# A Nanobody on a Helical Surface: Lecture Notes on Interface Design

The surface covered by the binder in these notes is built almost entirely from helices. Its middle is greasy, lined with aliphatic and aromatic side chains, and its edges carry both positive and negative charges. It belongs to a lysozyme inhibitor LprI-like N-terminal domain-containing protein from Bacteroidota, and the sequence shown may be one domain of it. The binder is a nanobody, a single antibody domain that makes contact mainly through three loops, CDR1, CDR2 and CDR3.

Target sequence: MAQRMKIDNTIVGMNKAIQEMSSAYDQLLNKYYNRLLKLLKPQDKATLVTTQKDWLQFRDTESKLIRTLSKDEYSGGGTIKSNIITSSYADLVVKRCIDIFNYYNNIVQSSK

Starting binder sequence: EVQLVESGGGLVQAGGSLRLSCVASGITLRIAFMAWYRQPPGNERDWVATILLSVTKYADSVKGRFTVSRDNAKNTLYLQMNSLEPEDTATYYCWDVMTEIWGQGTLVTVSS

Predicted structure:
Amino acid sequence: MAQRMKIDNTIVGMNKAIQEMSSAYDQLLNKYYNRLLKLLKPQDKATLVTTQKDWLQFRDTESKLIRTLSKDEYSGGGTIKSNIITSSYADLVVKRCIDIFNYYNNIVQSSK
Amino acid sequence: EVQLVESGGGLVQAGGSLRLSCVASGITLRIAFMAWYRQPPGNERDWVATILLSVTKYADSVKGRFTVSRDNAKNTLYLQMNSLEPEDTATYYCWDVMTEIWGQGTLVTVSS
């Protein structure tokens, strides 16, 4: 009983830390998305709005695929599935945050 | 409070190599979204590289020559600079994307 609760708490504790990181980088992503949007001419803003909307849907459907592939028949026994799913979701947010930051930064650098 | 302290700058001949360090306090670099910038004499700061988790991005001018990395145990960010050119002469800064805190910089001079 105590040993299982320690293992479950460890998994829950790692998941909580990863989720807090994901939330922080989602906020940072939104910050730079809005900064990028402000830099774009009015006729070009719709392109960024559309690609971000599509990315949000991709994030959600890719997360569903990751959960599917985490099933025992595809990942094998003994895998810490909830940590893999949580980490994979965080990785999607992190990768997008870096891309949006770099799109913004490339414009700022080229207008010097 | 976040503090970033760069070191490792100096005079190096063209074609040479140099490794810069950025020691951080007040943040955990393992999960931080960090960047390297440089400011050539008489010019504005230019972006060099970013790192978040395992994801790295580089300016086209340094791609293939510079590598960003970190040592989580030392809470230290590195910039390995190879095949240095006189155009790489600048004060190099590390920057925390989340808090927008800058280090004080370290001067790199590349002689022809």

Structures and outcomes alike were computed, not measured: every effect on binding reported here comes from a modelled interface, and no experiment stands behind it. Residues are numbered sequentially along each chain, so the binder's numbers do not follow an antibody scheme.

On the target, Met21, Tyr25, Leu28, Val94, Ile98 and Phe101 form the greasy middle. Lys31, Arg35, Asp91, Lys95 and Asp99 supply charge around it. In the starting model, the binder's Ile31 and Phe33 (CDR1) met Tyr25, while Leu52, Leu53 and Val55 (CDR2) lay over Met21, Val94 and Ile98. In CDR3, Trp95, Val97 and Met98 added hydrophobic contact, and Glu100 formed salt bridges with target Lys31 and Arg35. Framework residues, among them Asp46 and Trp47, held the far edge near target Asn105, Gln109 and Lys112.

Each design below was compared with the parent sequence, meaning the best design so far. Edits were carried forward only when the design became the new parent.

## 1. F33W with L52I

Under F33W and L52I, binding to the target was predicted to be far worse, so the parent sequence stayed as it was. Phe33 in CDR1 had packed against target Tyr25, Leu28, Cys97, Ile98 and Phe101, and its backbone hydrogen-bonded to Tyr25. Leu52 in CDR2 had covered Tyr25, Val94 and Ile98. With both edits, the model no longer settled on a trustworthy placement, so no new contacts can be read. The larger Trp may have been hard to fit into a crowded greasy site, but the two edits were not separated.

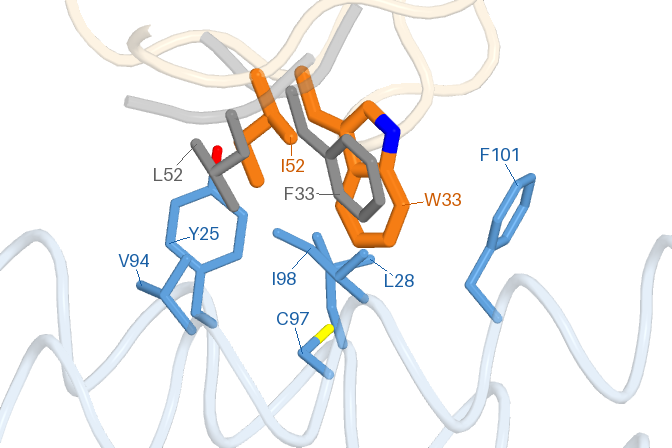
F33W and L52I near target Tyr25, Val94, Ile98 and Phe101, with the old side chains in gray, the new ones in orange and the target's residues in blue. Each close-up shows one of several predicted models, with close polar atoms joined by dashes; the text follows the consensus of the predictions, so the two can differ.

## 2. T50I with V55W

Next came the T50I and V55W variant of this binder, with a predicted verdict of impaired binder; the parent was kept. Both positions lie in CDR2. Ile50 kept the contact Thr50 had made with target Phe101. Trp55 still touched Ile98, but exchanged Val55's contact with Lys95 for one with Asn102. Elsewhere, the binder's Trp47 lost its packing on Asn105 and its backbone hydrogen bond to Gln109. The bulk of Trp55 may have disturbed the neighboring framework contacts, though the pair of edits leaves this open.

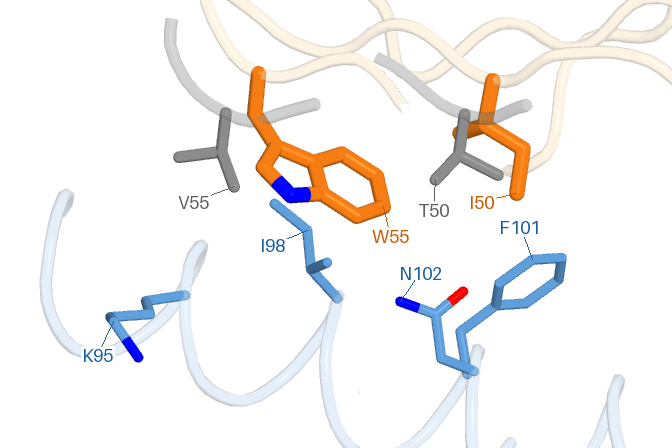
T50I and V55W beside target Lys95, Ile98, Phe101 and Asn102.

## 3. I31V with L52A

For binding to the target, I31V together with L52A was predicted to be beneficial, and both edits passed into the new parent sequence. Val31 in CDR1 repeated what Ile31 had done, packing on target Met21 with a backbone hydrogen bond to Tyr25. Ala52 kept only the contact with Ile98, giving up those with Tyr25 and Val94. Fewer contacts do not explain a gain. One possible reading is that the small Ala relieved crowding under CDR2, but this design alone could not say which edit mattered.

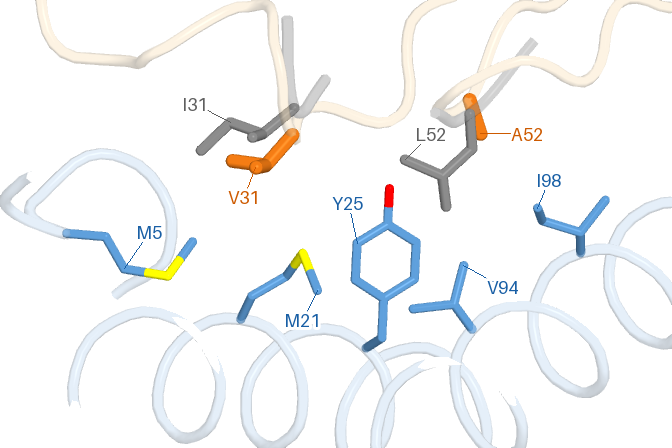
I31V and L52A near target Met21, Tyr25, Val94 and Ile98.

## 4. A52L

Under A52L, which put the original Leu back at position 52, binding to the target was predicted to be worse. The parent therefore kept Ala52. Leu52 regained its packing on target Tyr25 and Val94 and still touched Ile98, so the contact list grew while the predicted result declined. As a single edit, this isolated the position: with Val31 present, Ala was favored over Leu. The likeliest inference is again one of size, with a larger side chain costing more here than its extra contacts returned.

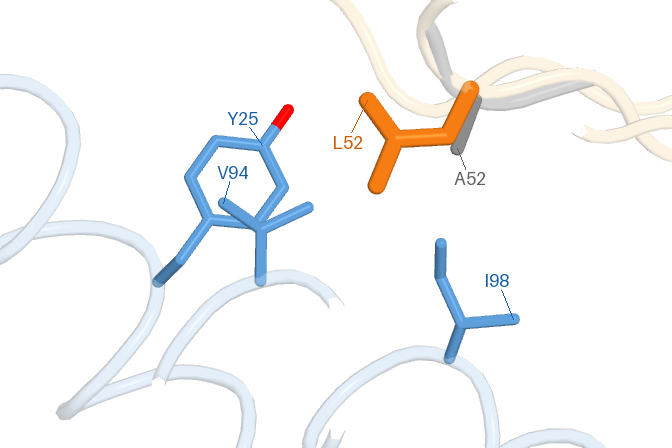
A52L facing target Tyr25, Val94 and Ile98.

## 5. F33P with T99S

Then followed the entry for the F33P and T99S variant, and its predicted verdict was a severely impaired binder. The parent did not change. Pro33 kept contact with target Tyr25 and Leu28 but lost Ile98 and Phe101. In CDR3, neither Thr99 nor Ser99 held a steady contact with the target, although nearby Val97 let go of Tyr32 and Met98 let go of Tyr25. Lost hydrophobic cover at position 33 is a plausible cause, but T99S was never tested alone.

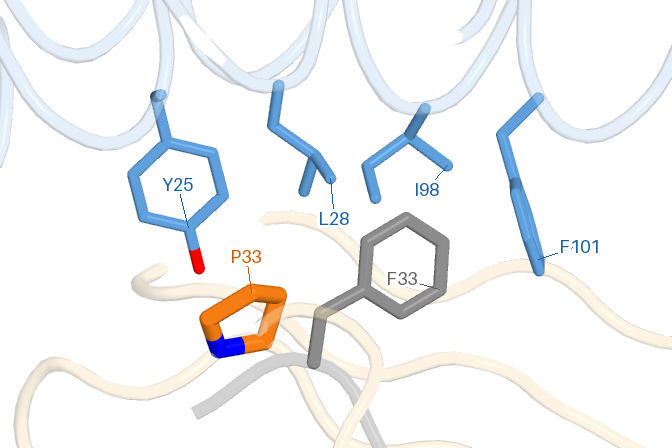
F33P among target Tyr25, Leu28, Ile98 and Phe101.

## 6. K57R

For binding to the target, K57R was predicted to be neutral, about level with the parent, and it was not carried forward. Lys57, at the end of CDR2, had made only fleeting contact with target Asn102. Arg57 packed on Ile98 and formed a salt bridge with Asp99. Arg and Lys are both positively charged, so the swap was conservative. The contacts do not explain why the added salt bridge brought no predicted gain in this parent.

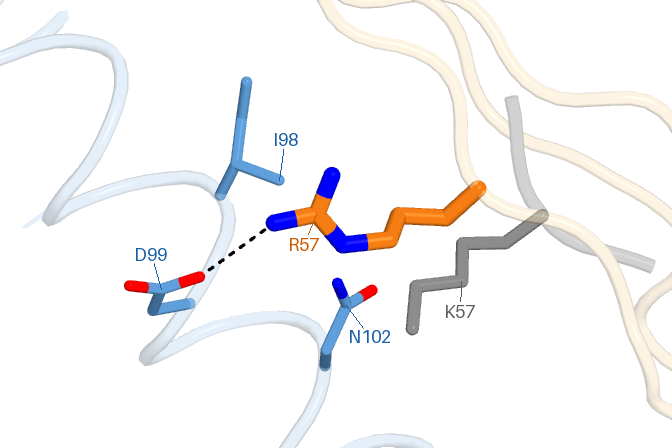
K57R near target Ile98, Asp99 and Asn102.

## 7. A32M with E100Y

Under A32M and E100Y, binding to the target was predicted to be far worse, and the parent sequence stood. Ala32 in CDR1 had only grazed target Tyr25. Glu100 in CDR3 had done more, forming salt bridges with Lys31 and Arg35. Once both were changed, the modelled placement became unreliable, leaving no dependable new contacts to describe. Tyr carries no negative charge to pair with those two basic residues, which probably hurt, but the share due to Met32 is unknown.

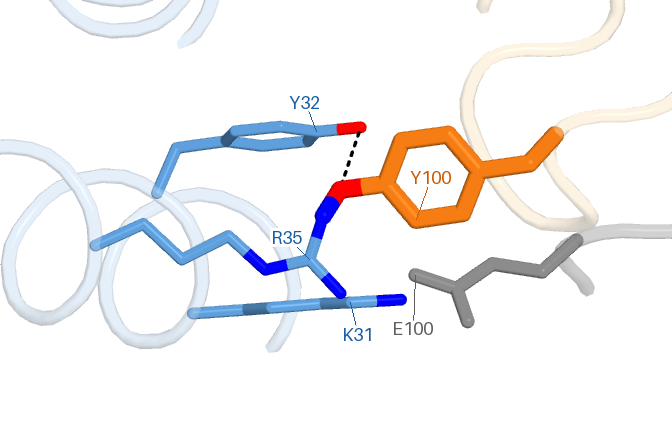
E100Y opposite target Lys31, Tyr32 and Arg35.

## 8. V31T with V55Y

Here the entry was the V31T and V55Y variant of the binder; the predicted verdict was improved binder, and both edits were carried forward. Thr31 kept the packing on target Met21 and the backbone hydrogen bond to Tyr25. The contacts changed at position 55. Val55 had touched only Ile98, whereas Tyr55 hydrogen-bonded to Asp91 and packed on Val94, Lys95 and Ile98. A polar group may suit this spot beside an acidic residue, though the two edits arrived together.

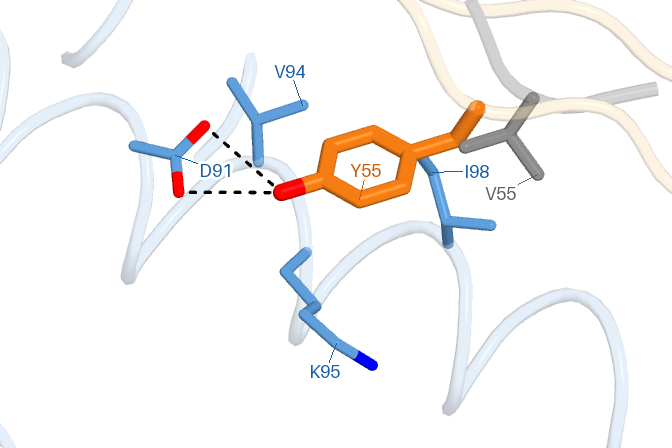
V55Y near target Asp91, Val94, Lys95 and Ile98.

## 9. T31V with Y55Q

For binding to the target, T31V with Y55Q was predicted to be neutral, and the parent kept Thr31 and Tyr55. Val31 made the same contacts as Thr31. Gln55 held on to target Ile98 but lost the hydrogen bond to Asp91 and the packing on Val94 and Lys95; Phe33 also lost its backbone hydrogen bond to Tyr25. Such a thinner interface might have been expected to score lower. Perhaps Gln, being polar as well, still suited the site well enough.

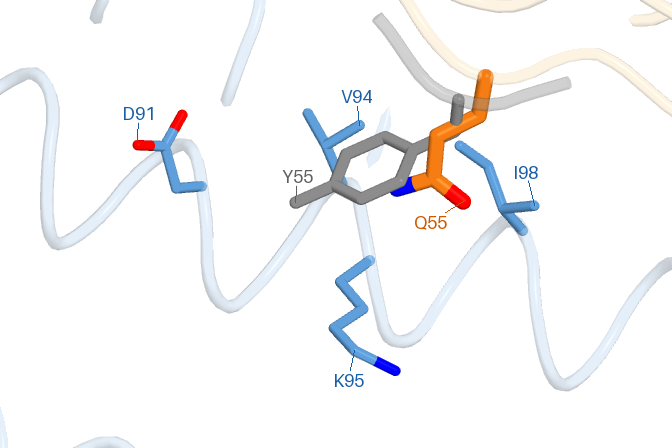
Y55Q near target Asp91, Val94, Lys95 and Ile98.

## 10. T31G with L53A

Under T31G and L53A, binding to the target was predicted to be worse, so neither edit was kept. Gly31 retained the backbone hydrogen bond to target Tyr25 but had no side chain to pack on Met21. Ala53 lost Leu53's contacts with Met21 and Val94, gaining a backbone hydrogen bond to Tyr25. New contacts appeared elsewhere, including a salt bridge from Lys57 to Asp99, while Met98 lost Tyr25. The loss of hydrophobic cover over Met21 is a reasonable suspect, shared between the two edits.

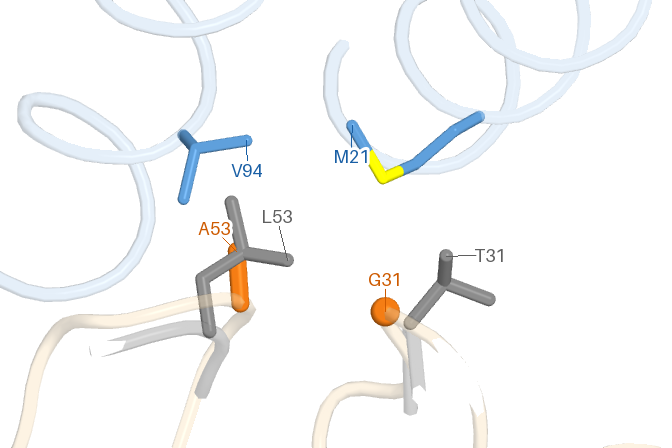
T31G and L53A near target Met21 and Val94.

## 11. F33W with Y55F

The F33W and Y55F variant was entered next, and its predicted verdict was a severely impaired binder. The parent remained in place. Trp33 reproduced every listed contact of Phe33. Phe55 lost the hydrogen bond to target Asp91 and the contact with Ile98, while still packing on Asp91, Val94 and Lys95. In CDR3, Val97 lost Leu28 and Phe101, and Glu100 lost its salt bridge with Arg35. Phe lacks Tyr's hydroxyl group, which may have contributed, but the bulk of Trp33 is an equally open explanation.

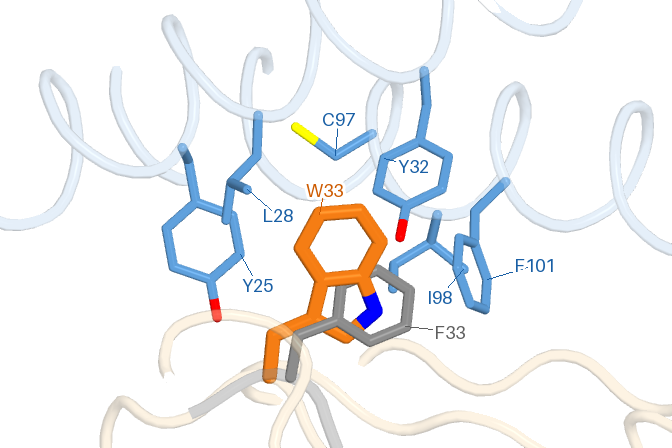
F33W among target Tyr25, Leu28, Cys97, Ile98 and Phe101.

## 12. Y55G

For binding to the target, Y55G was predicted to be strongly detrimental, and the parent kept Tyr55. Gly has no side chain, and the hydrogen bond to target Asp91 disappeared along with the packing on Val94, Lys95 and Ile98. The damage spread: Phe33 lost its backbone hydrogen bond to Tyr25 and its contact with Cys97, and Ala52 lost Tyr25. As this was a single edit, the predicted loss can be assigned to position 55, most simply because nothing was left there to meet the target.

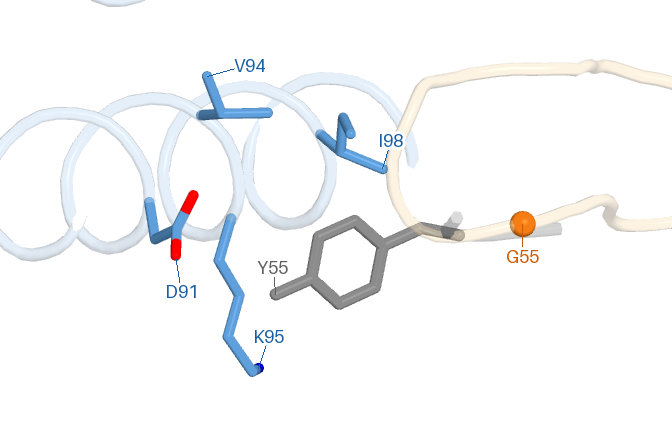
Y55G near target Asp91, Val94, Lys95 and Ile98.

## 13. F33L

Under F33L, binding to the target was predicted to be essentially unaffected, and the parent was retained. Leu33 kept the backbone hydrogen bond to target Tyr25 and the packing on Tyr25, Leu28, Ile98 and Phe101, losing only Cys97. Around it, Ala52 lost Ile98, while Thr50 and Lys57 both gained it. Leu is hydrophobic but not aromatic, so the inference is that this pocket needs greasy cover more than it needs a ring.

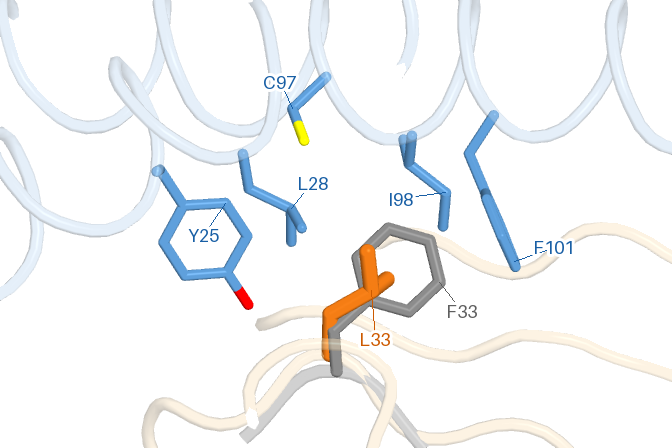
F33L among target Tyr25, Leu28, Cys97, Ile98 and Phe101.

## 14. A32M with F33I

Another entry paired two neighbors in CDR1, A32M and F33I, and the predicted verdict was again a severely impaired binder. The parent was unchanged. Met32 gained a backbone hydrogen bond to target Tyr25, and the binder's Arg30 gained contact with Met21 and Tyr25. Ile33, however, lost its own backbone hydrogen bond to Tyr25 and its packing on Ile98 and Phe101. Trp47 and Met98 each lost a contact too. Reduced hydrophobic cover at position 33 probably contributed, though Met32 cannot be cleared.

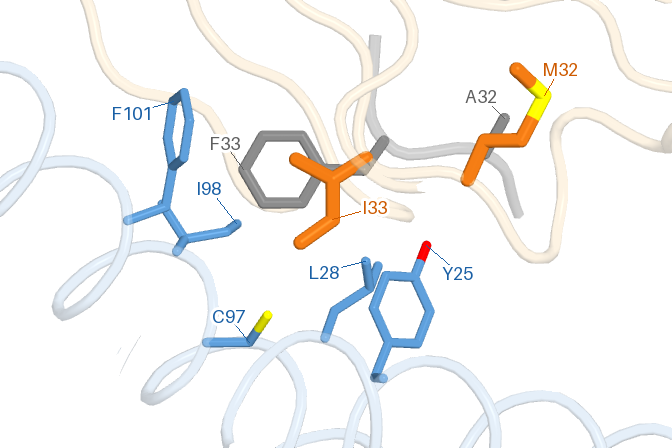
A32M and F33I near target Tyr25, Leu28, Ile98 and Phe101.

## 15. V97I with M98W

For binding to the target, V97I with M98W was predicted to be detrimental, and the parent kept its CDR3. Ile97 packed on target Leu28, Tyr32 and Phe101, just as Val97 had. Trp98 likewise matched Met98, touching Ala24, Tyr25 and Leu28. The contacts therefore give no explanation for the decline. Both new side chains are larger than the old ones, so crowding is possible, but nothing in the model shows it directly.

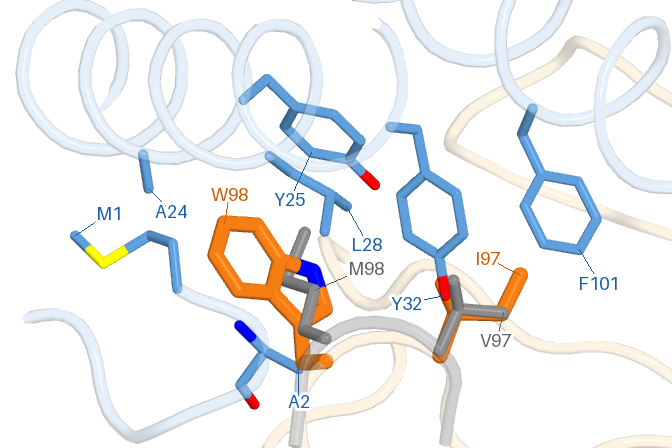
V97I and M98W near target Ala24, Tyr25, Leu28, Tyr32 and Phe101.

## 16. Y55V with K57R

Under Y55V and K57R, binding to the target was predicted to be far worse, and the parent was left alone. Val55 kept only target Ile98, without the hydrogen bond to Asp91 or the packing on Val94 and Lys95. Arg57 gained packing on Ile98 and Asn102 and a salt bridge with Asp99. Met98 lost Leu28. The new salt bridge evidently did not rescue the design, and the loss of a polar side chain at position 55 may be the reason.

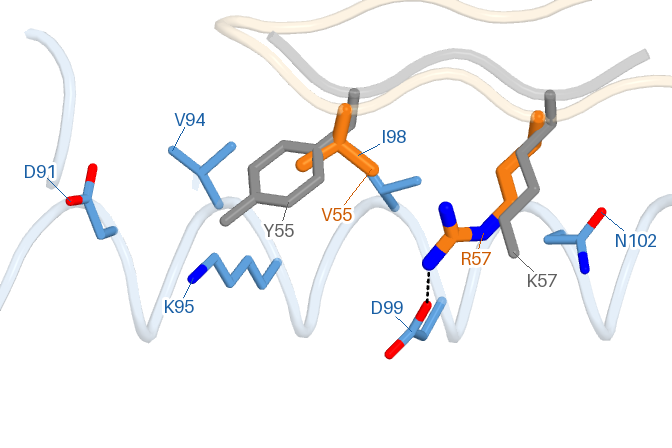
Y55V and K57R near target Asp91, Val94, Ile98 and Asp99.

## 17. Y55T with M98Q

The entry for the Y55T and M98Q variant followed, with a predicted verdict of equivalent binder; the parent was kept. Thr55 touched only target Ile98, losing the hydrogen bond to Asp91. Gln98 kept Leu28 but dropped Ala24 and Tyr25. Both positions thus made fewer contacts at no clear predicted cost. Thr is small but polar, which may be why it was tolerated at position 55, although one edit could have masked the effect of the other.

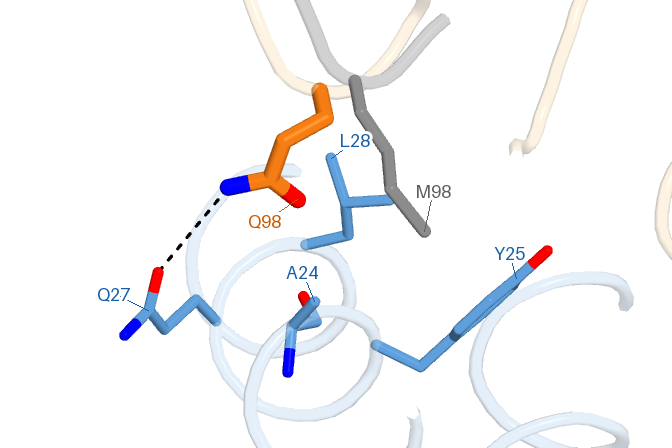
M98Q near target Ala24, Tyr25, Gln27 and Leu28.

## 18. L53R

For binding to the target, L53R was predicted to be neutral, and Leu53 stayed in the parent sequence. Arg53 kept the packing on target Met21 and Val94 and added a hydrogen bond to Ser87 and a salt bridge with Asp91. Lys57 also gained a salt bridge with Asp99, while Ala52 lost Ile98 and Met98 lost Leu28. The new polar contacts may have been offset by those losses and by the cost of burying part of a charged side chain.

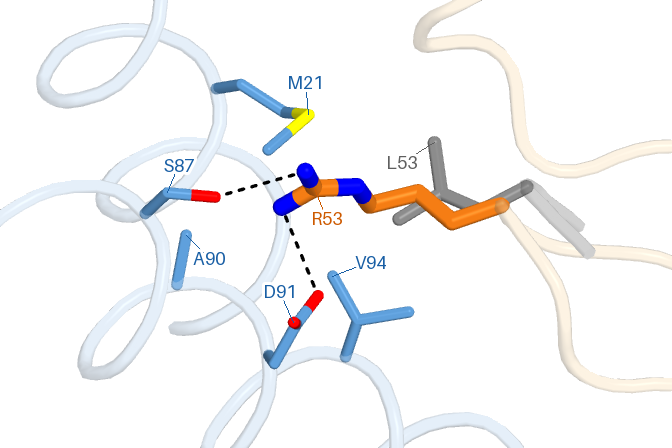
L53R near target Met21, Ser87, Asp91 and Val94.

## 19. K57R

Under K57R, now made with Thr31 and Tyr55 in place, binding to the target was predicted to be better, and Arg57 joined the parent sequence. Lys57 had only brushed target Asn102. Arg57 packed on Ile98 and Asn102 and formed a salt bridge with Asp99, despite sitting close to the like-charged Lys95. Ala52 lost Ile98 and Glu100 lost Arg35. The opposite charges of Arg57 and Asp99 plausibly helped, but that same pairing brought no predicted gain in design 6, so the surrounding residues seem to matter.

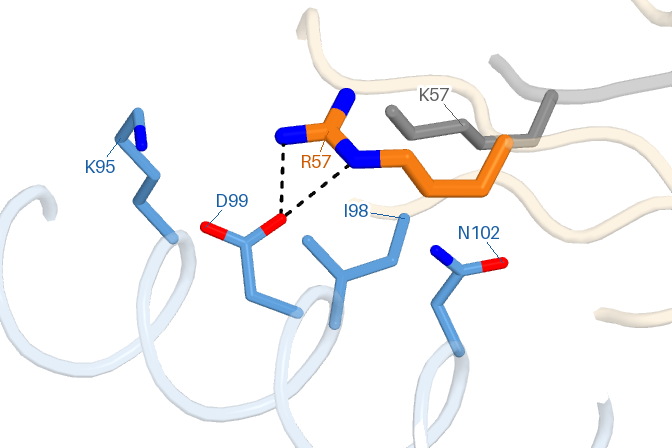
K57R near target Lys95, Ile98, Asp99 and Asn102.

## The best design and what this target wants

The best design overall was the one from design 19. It differs from the starting binder by I31T, L52A, V55Y and K57R, and was predicted to bind far better.

Final binder sequence: EVQLVESGGGLVQAGGSLRLSCVASGITLRTAFMAWYRQPPGNERDWVATIALSYTRYADSVKGRFTVSRDNAKNTLYLQMNSLEPEDTATYYCWDVMTEIWGQGTLVTVSS

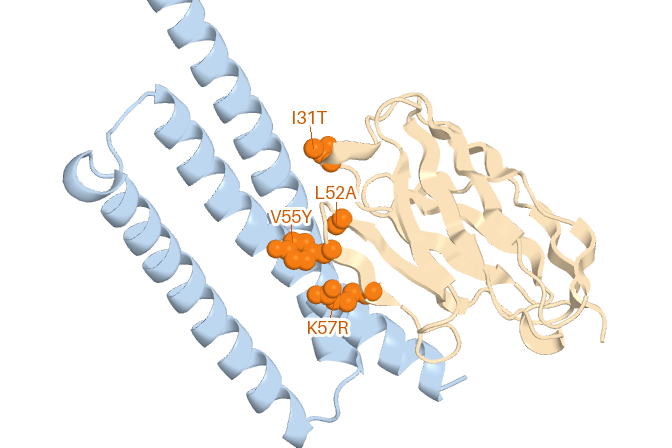
The whole final complex, with the target in pale blue, the binder in pale orange and the side chains that differ from the start as orange spheres.

The predictions favor a binder that covers the greasy middle of this target without overfilling it, and that places polar or charged groups at the rim. Position 33 lies over target Tyr25, Leu28, Ile98 and Phe101 and wants a hydrophobic side chain: Phe and Leu were predicted to be equivalent. Trp, Pro and Ile all appeared in much poorer designs, but always beside a second edit, so they are best treated as risks. Position 52 favors small Ala over Leu, even though Leu made more contacts.

Position 55 needs a side chain, and preferably a polar one. Tyr served well, Gln and Thr held level in paired designs, and Gly was predicted to be strongly harmful. Val, Phe and Trp fared poorly only in company with other edits. The hydrogen bond from Tyr55 to target Asp91 looks useful rather than essential, since Gln and Thr managed without it.

Position 57 favors a positive charge facing target Asp99, with Arg ahead of Lys only in the later parent. Position 53 accepted either Leu or Arg, both of which covered Met21 and Val94; shrinking it to Ala, together with T31G, was unfavorable. At position 31, Val and Thr made the same contacts, and no design separated their effects.

In CDR3, keeping Glu100 near target Lys31 and Arg35 is the cautious choice, though its replacement was only tried alongside A32M. Enlarging Val97 and Met98 together was also unfavorable. Trp95 and the framework contacts around Trp47 were never edited, so their importance remains an assumption.

The broader lesson is that counting contacts is not enough. A52L added contacts and was predicted to be worse, while Y55Q shed them and held level. Size, polarity and the neighboring residues have to be judged together.